The target was an ArsR family transcriptional regulator.

Target sequence: MVRHFKAELFRVLSHATRIRILDALREGPLTVRDLQQRLSVEQSSVSQHLAALRTKDLVEARREGTSVWYAVTDPATWQLLDIAREIYERQLTSNRAMLEALR

Starting nanobody, numbered sequentially like the target: QVQLVESGGGLVQAGGSLRLSCAASGFTSSIRYVYWYRQAPGKEREWVAAIYIPTGTARYADSVKGRFTISRDNAKNTVYLQMNSLKPEDTAVYYCNVWVRDGGLDDGRYWGQGTQVTVSA

Co-folded model of the target and the binder:
Amino acid sequence: MVRHFKAELFRVLSHATRIRILDALREGPLTVRDLQQRLSVEQSSVSQHLAALRTKDLVEARREGTSVWYAVTDPATWQLLDIAREIYERQLTSNRAMLEALR
Amino acid sequence: QVQLVESGGGLVQAGGSLRLSCAASGFTSSIRYVYWYRQAPGKEREWVAAIYIPTGTARYADSVKGRFTISRDNAKNTVYLQMNSLKPEDTAVYYCNVWVRDGGLDDGRYWGQGTQVTVSA
């Protein structure tokens, strides 16, 4: 059960636009239009990615008047993305150190 | 009846401090996030800080990082915004906004009436 959940979670996260949406939401709730403008992506594409994220409860939606606002459900999601960035950065540092040693 | 009451605003000299409160009452669903927003005269409302109530995890706009601290007192159903090193550009009406998890309803954002903060040079 937990192994299946992890696999489904990472499958949903394996899309660059979804990562960009999650990062944009660090600054507070945003509408589909806000996300479209910030990411320079078509509205229909943003809506499809938000639906996918919502299926795994990675984002929540709330209506206010005629607008629908989205926020990240649990900020631990950003910690996961930060760890992925740290792994990448360590790989870059290691690669540069190896190249320097070969000189 | 769902109510949000902000308090703690006032007039302060630059470099001073204020502590805002957002007291929530009448909520039957769990509160997920509390946000602080502000609106200066002639400007659009902007996000300032957020706290995720289940864990107390706080986030801040770049313009206030290191100067403002958001915190919670779950027993009093109250969220605080401690504002230090205040600048004239912090002058605004400050609003709290609450997100709740409701068991099937779509209306889960609530706003307070706002509290005025004025920072003189």
């Amino acid at each position: 059960m937990v192994r299946h959940f992890k696999a489904e979670l990472f499958r949903v996260l394996s899309h660059a636009t979804r990562i960009r949406i999650l990062d944009a939401l660090r600054e507070g709730p945003l509408t589909v239009r806000d996300l479209q403008q910030r990411l320079s992506v078509e509205q229909s594409s943003v809506s499809q990615h938000l639906a996918a994220l919502r299926t795994k409860d990675l984002v929540e939606a709330r209506r206010e008047g005629t607008s629908v606002w989205y926020a990240v459900t649990d900020p631990a999601t950003w910690q996961l993305l930060d760890i992925a960035r740290e792994i990448y950065e360590r790989q870059l540092t290691s690669n540069r150190a190896m190249l320097e040693a070969l000189r | 009846q769902v109510q949000l009451v902000e308090s703690g605003g006032g007039l302060v000299q630059a470099g001073g401090s204020l502590r805002l409160s957002c007291a929530a009452s009448g909520f039957t669903s769990s509160i997920r996030y509390v946000y602080w927003y502000r609106q200066a005269p002639g400007k659009e409302r902007e996000w300032v800080a957020a706290i995720y109530i289940p864990t107390g995890t706080a986030r801040y706009a770049d313009s206030v990082k290191g100067r403002f601290t958001i915190s919670r007192d779950n027993a009093k159903n109250t969220v605080y915004l401690q504002m230090n090193s205040l600048k004239p550009e912090d002058t605004a009406v400050y609003y709290c906004n609450v997100w709740v998890r409701d068991g099937g309803l779509d209306d889960g954002r609530y706003w307070g009436q706002g509290t005025q903060v004025t920072v003189s040079a």

None of these binders was made or assayed; all structures and binding effects are predictions.

Trial 1 changed R to T at position 32 (CDR1) and D to Q at position 106 (CDR3). The parent sequence was predicted to remain much the better binder. Its R32 had formed a salt bridge with target E60 and a hydrogen bond to the backbone of target T73, while its D106 only grazed the target. Threonine is short and uncharged, but the variant could not be placed reliably, leaving the cause open.

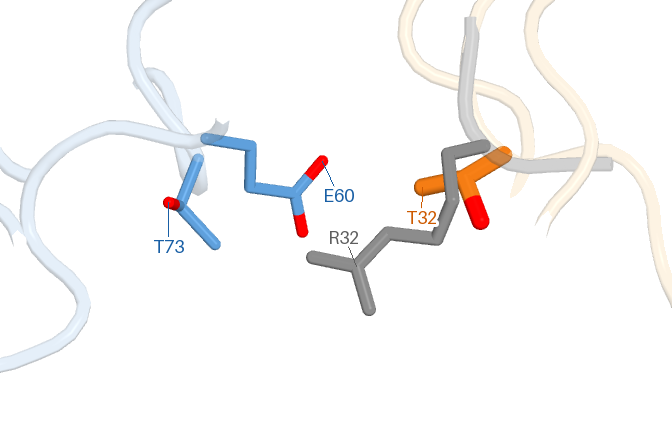
R to T at position 32, overlaid on the parent pose near target E60 and T73, with the old side chain gray, the new one orange and target residues blue. The close-ups each come from a single predicted structure, whose polar contacts are dashed; the text goes by what most predictions agree on, which may be fewer bonds.

Trial 2 examined Y to S at position 52 (CDR2) and R to A at position 109 (CDR3). The prediction was sharply reduced binding. Y52 had rested on target D74 and P75, and R109 had lain against target R62, E64 and W69, pairing with the glutamate. No dependable pose emerged, perhaps because both replacements offered so little packing surface.

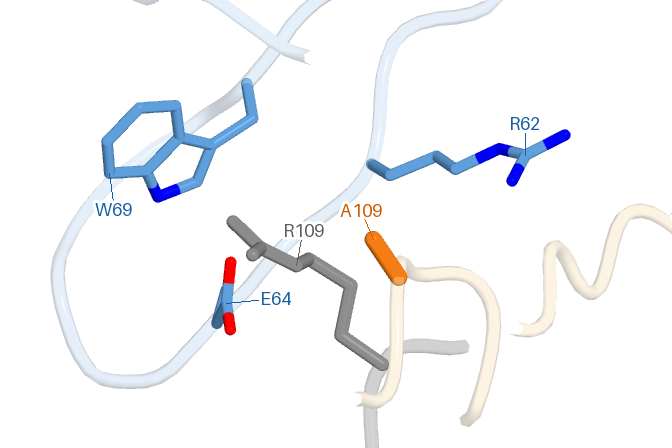
R to A at position 109, beside target R62, E64 and W69.

Trial 3 evaluated Y to D at position 35 (CDR1) and Y to V at position 52. This binder was predicted to bind far more weakly than the parent sequence. The tyrosines had covered target P29 and the D74–P75 pair, respectively. The variant's placement was uncertain, but a charged aspartate would plausibly sit poorly against proline's nonpolar ring.

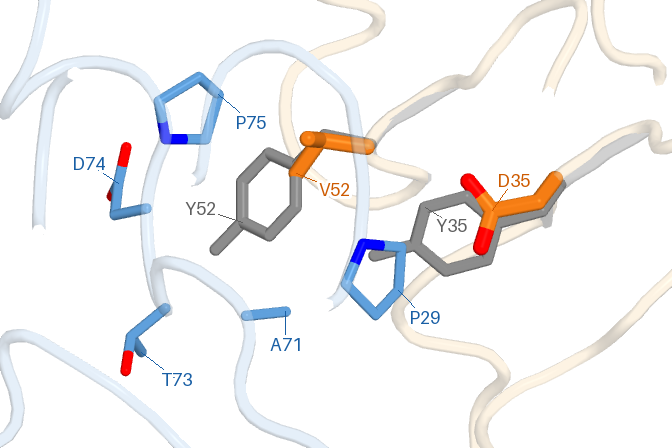
Y to D at position 35 and Y to V at position 52, overlaid on the parent pose near target P29, D74 and P75.

In trial 4, with R to T at position 32 and W to L at position 99 (CDR3), the modelled binder appeared to bind much less tightly. W99 had spread across target P29, E60, R62 and W69 through A71. Leucine probably could not replace that broad indole, although the accompanying edit and the lack of a credible pose prevented firm attribution.

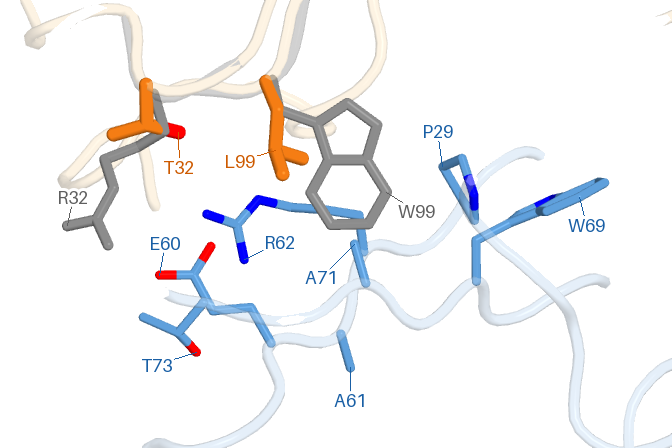
W to L at position 99 and R to T at position 32, overlaid on the parent pose near target P29, E60, R62 and W69.

Trial 5 introduced Y to W at position 33 (CDR1) and Y to N at position 35. The variant was predicted to outperform the parent sequence. W33 kept the tyrosine's hydrogen bond to the backbone of target V72 and added packing on target P75 and W78, ring surfaces suited to an indole. N35 merely brushed target P29. In CDR3, L105 gained contact with target A61, and D106 a salt bridge with target R63. The added packing may have outweighed the loss at P29, and both edits were carried forward.

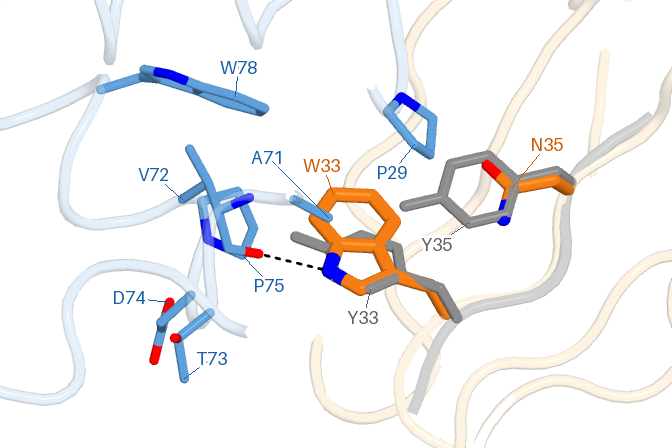
Y to W at position 33 and Y to N at position 35, with target P29, V72, P75 and W78.

Trial 6 looked at Y to Q at position 52 and L to F at position 105 (CDR3). The computed effect was a large loss of binding. L105 had packed along target A61 through R63, sharing a backbone hydrogen bond with R63. No convincing pose resulted. Phenylalanine may have crowded the loop, or glutamine may have missed the ring packing of Y52 on target P75.

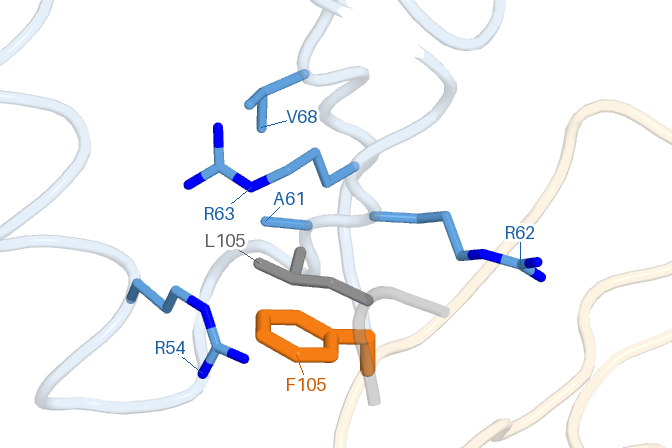
L to F at position 105, beside target A61, R62 and R63.

Trial 7 evaluated R to K at position 59 (CDR2) and G to R at position 104 (CDR3). Predicted binding was far weaker than that of the parent sequence. R59 had packed on target W78 and R26, despite sharing the latter's charge, and G104 had skimmed target R62. Lysine preserved the like-charge pairing and R104 potentially added another, though no reliable pose was available to confirm this.

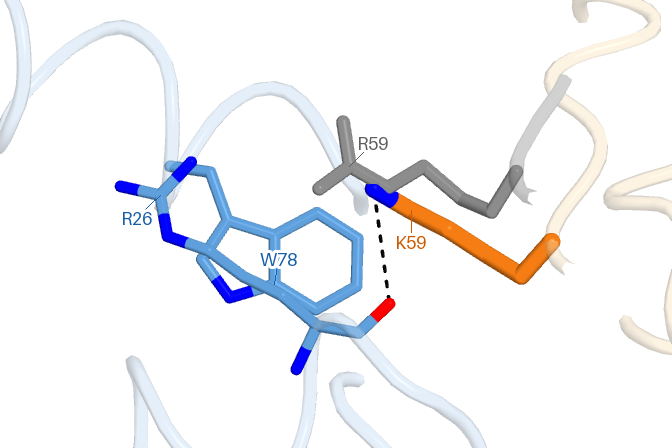
R to K at position 59, beside target R26 and W78.

In trial 8, with Y to H at position 52 and L to N at position 105, the binder appeared in the prediction to hold the target more tightly. H52 gave up packing on target D74, kept it on P75 and gained a hydrogen bond to the backbone of T73. Unlike serine, valine or glutamine, histidine retained a flat ring, which may have mattered here. N105 made no persistent contact, so the leucine's packing was evidently dispensable. Both edits entered the parent sequence.

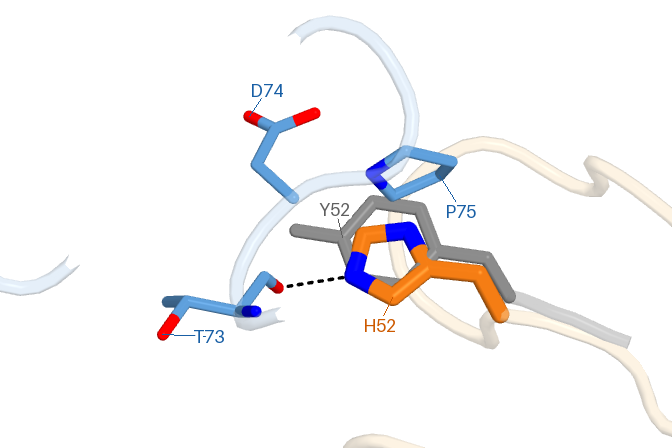
Y to H at position 52, with target T73, D74 and P75.

Trial 9 changed R to L at position 32 and R to S at position 109. The parent sequence was expected to stay the better binder. L32 still touched target E60 but lost the salt bridge and the hydrogen bond to target T73. S109 lost all sustained contact, including the arginine's packing on target R62 and W69 and its bridge to E64. The combined losses probably explained the decline.

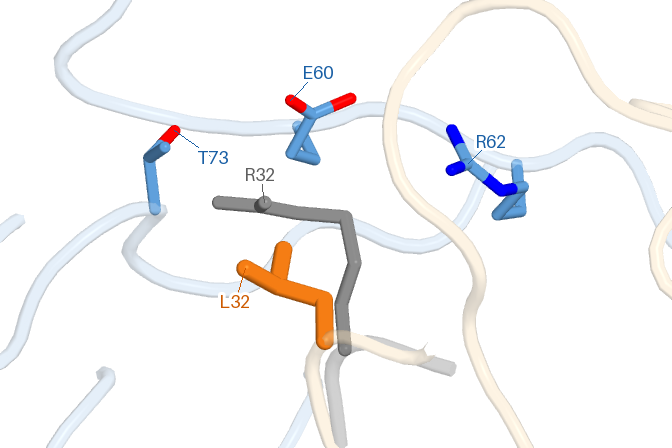
R to L at position 32, with target E60, R62 and T73.

Trial 10 examined R to E at position 59 and R to P at position 109. The forecast was greatly reduced binding, with no trustworthy pose. Glutamate might have been expected to attract target R26, whose backbone R59 had hydrogen-bonded, but it was a poor candidate for packing on target W78. Proline removed the long side chain lying over target R62 and may also have distorted CDR3.

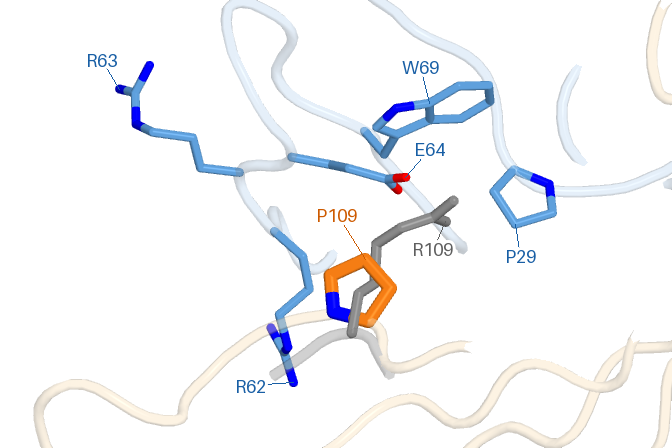
R to P at position 109, overlaid on the parent pose near target R62, E64 and W69.

Trial 11 evaluated R to A at position 32 and N to I at position 105. This binder was predicted to bind much more weakly than the parent sequence. Alanine could not reproduce the arginine's bonds to target E60 and T73. N105 had no lasting contact to lose, and with the variant's pose unresolved, the role of isoleucine went unexplained.

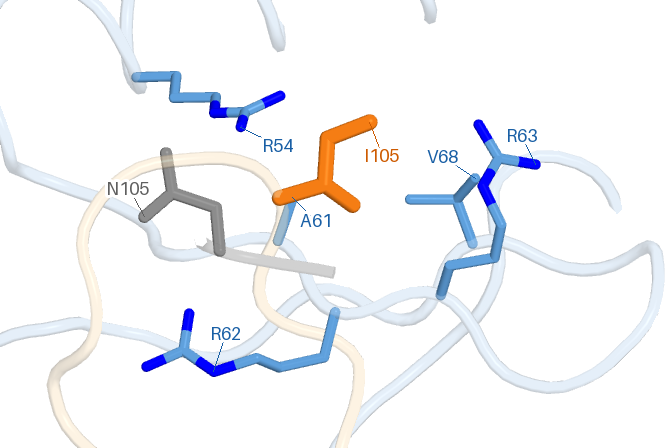
N to I at position 105, overlaid on the parent pose near target A61, R62 and R63.

In trial 12, with N to H at position 35 and G to L at position 108 (CDR3), modelled binding appeared far looser. N35 had by then settled against target P29, while G108 scarcely reached target R62. These light contacts did not explain the result, and the variant had no secure pose. Replacing glycine may have restricted the loop's shape.

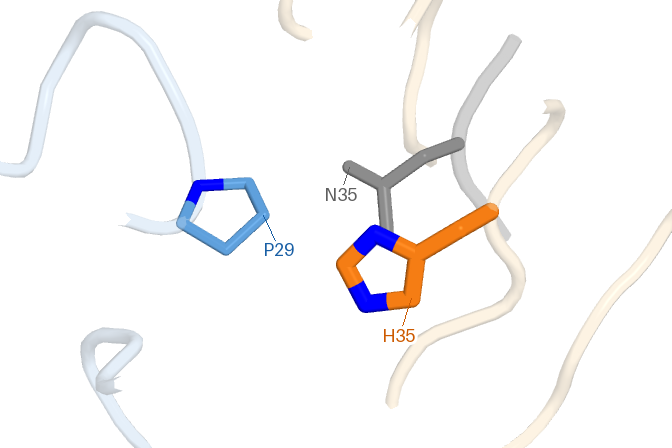
N to H at position 35, beside target P29.

Trial 13 introduced V to Y at position 100 and R to V at position 101, both in CDR3. The parent sequence was predicted to be the stronger binder by a wide margin. V100 had hydrogen-bonded through its backbone to target R62, which R101 only brushed. The variant could not be positioned with confidence; altering both neighbors may have disturbed that backbone alignment.

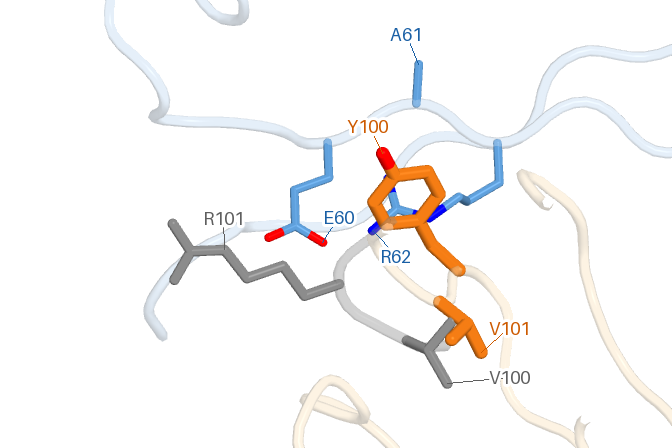
V to Y at position 100 and R to V at position 101, overlaid on the parent pose near target E60, A61 and R62.

Trial 14 looked at R to V at position 32 and R to I at position 59. The prediction was enhanced binding. V32 lost the bonds to target E60 and T73, showing that they were not indispensable. I59 gave up the hydrogen bond to target R26 but kept packing on W78, and the binder's framework W47 gained contact with target P29. Unlike lysine or glutamate, isoleucine was uncharged, and relief of the repulsion from R26 plausibly helped. Both edits were kept.

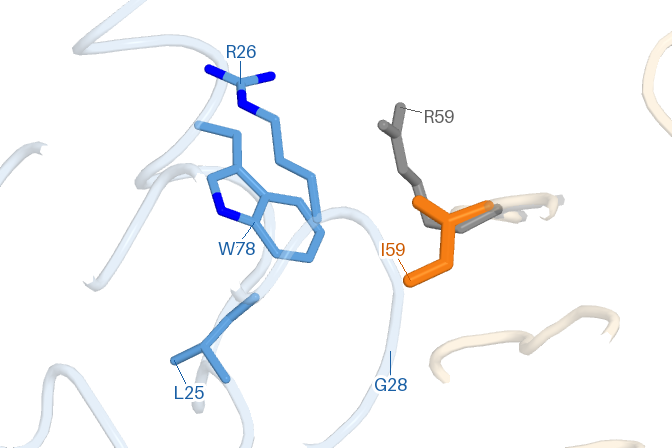
R to I at position 59, with target R26 and W78.

Trial 15 evaluated N to W at position 35 and V to D at position 100. Computed binding was far weaker than for the parent sequence. W35 packed on target G28 and P29 and hydrogen-bonded to the backbone of R26, while D100 exchanged the valine's backbone bond to target R62 for a salt bridge. The binder shifted, however, and its W47 came off target G28 and P29. The new contacts apparently came at the expense of a better overall fit.

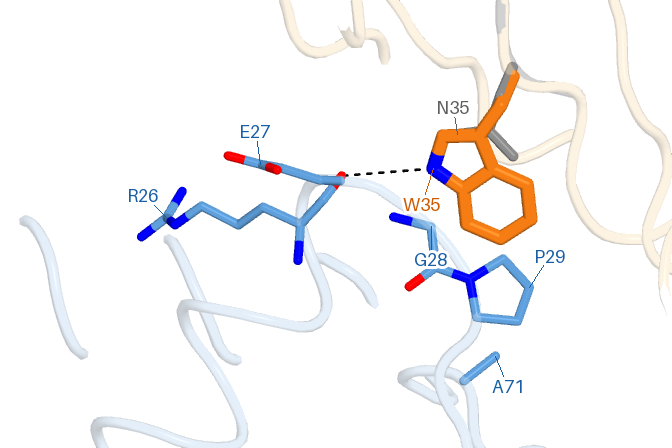
N to W at position 35, with the parent binder overlaid on the new pose near target R26, G28 and P29.

In trial 16, with T to L at position 57 (CDR2) and V to T at position 100, the modelled binder appeared to bind less tightly. It adopted a different pose, in which position 57 left target P75 for G28 and W78, and position 100 lost its backbone bond to target R62. Threonine resembles valine in shape, so its polarity may have been unwelcome, though the leucine could equally have driven the move.

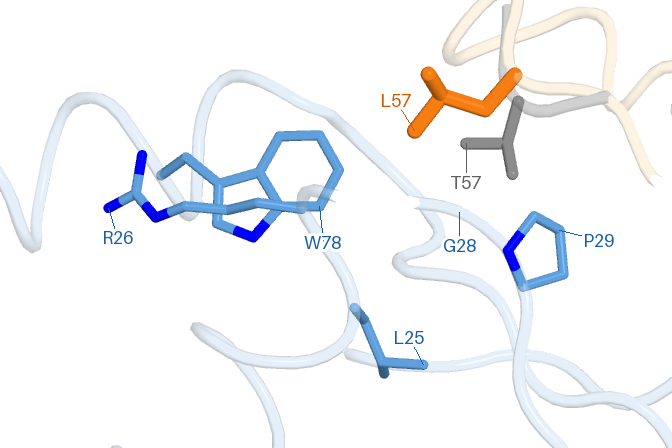
T to L at position 57, with the parent binder overlaid on the new pose near target G28 and W78.

Trial 17 changed V to R at position 32 and R to I at position 109. The variant was expected to surpass the parent sequence. R32 restored the salt bridge with target E60, and the binder's R101 gained bridges to target D57 and E60. I109 lost contact with target W69 and E64 but still packed on R62, as serine had not. Better charge pairing at the acidic patch may have covered those losses. Both edits were carried forward.

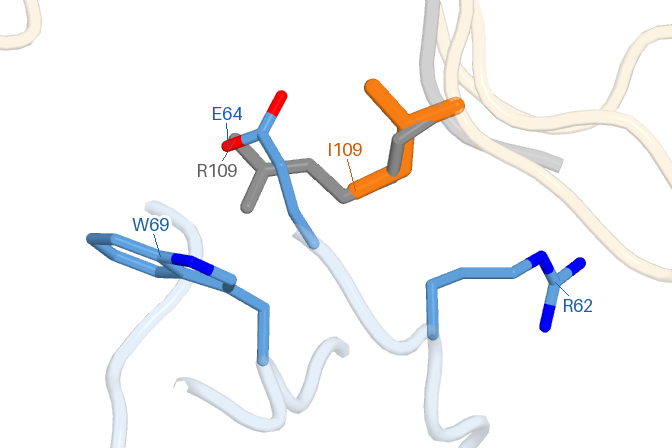
R to I at position 109, with target R62, E64 and W69.

Trial 18 examined R to Q at position 32 and T to I at position 57. Predicted binding was essentially unchanged, and the parent sequence was retained. Q32 lost the salt bridge and only grazed target E60 and R62, while the binder's R101 stopped packing on E60. I57, branched like threonine, stayed on target P75. Either the lost contacts mattered little or isoleucine compensated for them.

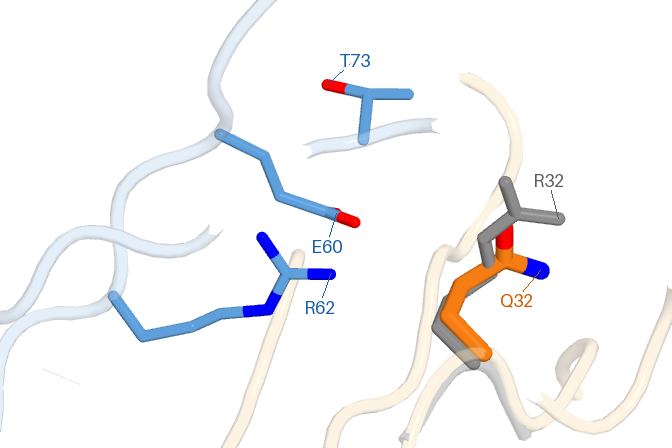
R to Q at position 32, with target E60, R62 and T73.

The best design came from trial 17. It had a confidently modelled interface and was predicted to bind far better than the starting nanobody, from which it differed by W33, N35, H52, I59, N105 and I109.

Final sequence: QVQLVESGGGLVQAGGSLRLSCAASGFTSSIRWVNWYRQAPGKEREWVAAIHIPTGTAIYADSVKGRFTISRDNAKNTVYLQMNSLKPEDTAVYYCNVWVRDGGNDDGIYWGQGTQVTVSA

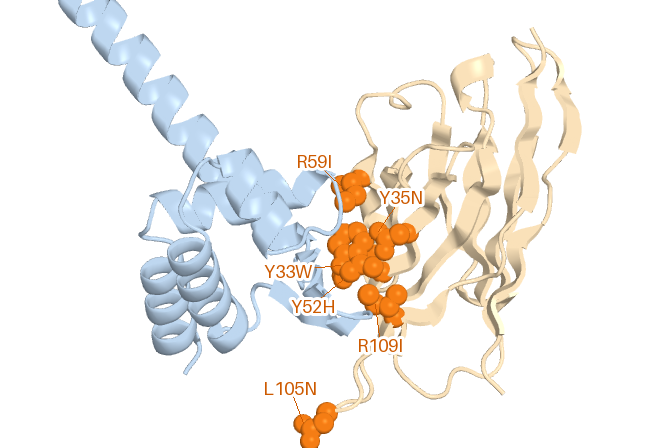
The final complex, with the target pale blue, the binder pale orange and side chains that differed from the start as orange spheres.

Because edits came in pairs, individual preferences remained inferences. The predictions favored a broad aromatic at binder position 99, spanning target P29 and the strands around R62 and W69, with framework W47 over target E27 through P29 and W111 against E64. At target P75 and W78, they favored rings that both packed and bonded to the nearby backbone, binder W33 and H52, supported by threonine or isoleucine at 57 and uncharged isoleucine at 59.

Near target D57 and E60 they favored arginine at binder positions 101 and 32, although the latter was replaceable. Target R62 was best served by the backbone of binder V100, a salt bridge from D107 and packing from I109. Neutral asparagine suited binder positions 35 and 105. The predictions argued against shrinking W99, removing the ring at 52, placing a charge at 35 or 59, putting alanine, serine or proline at 109, and replacing V100 or the CDR3 glycines at 104 and 108.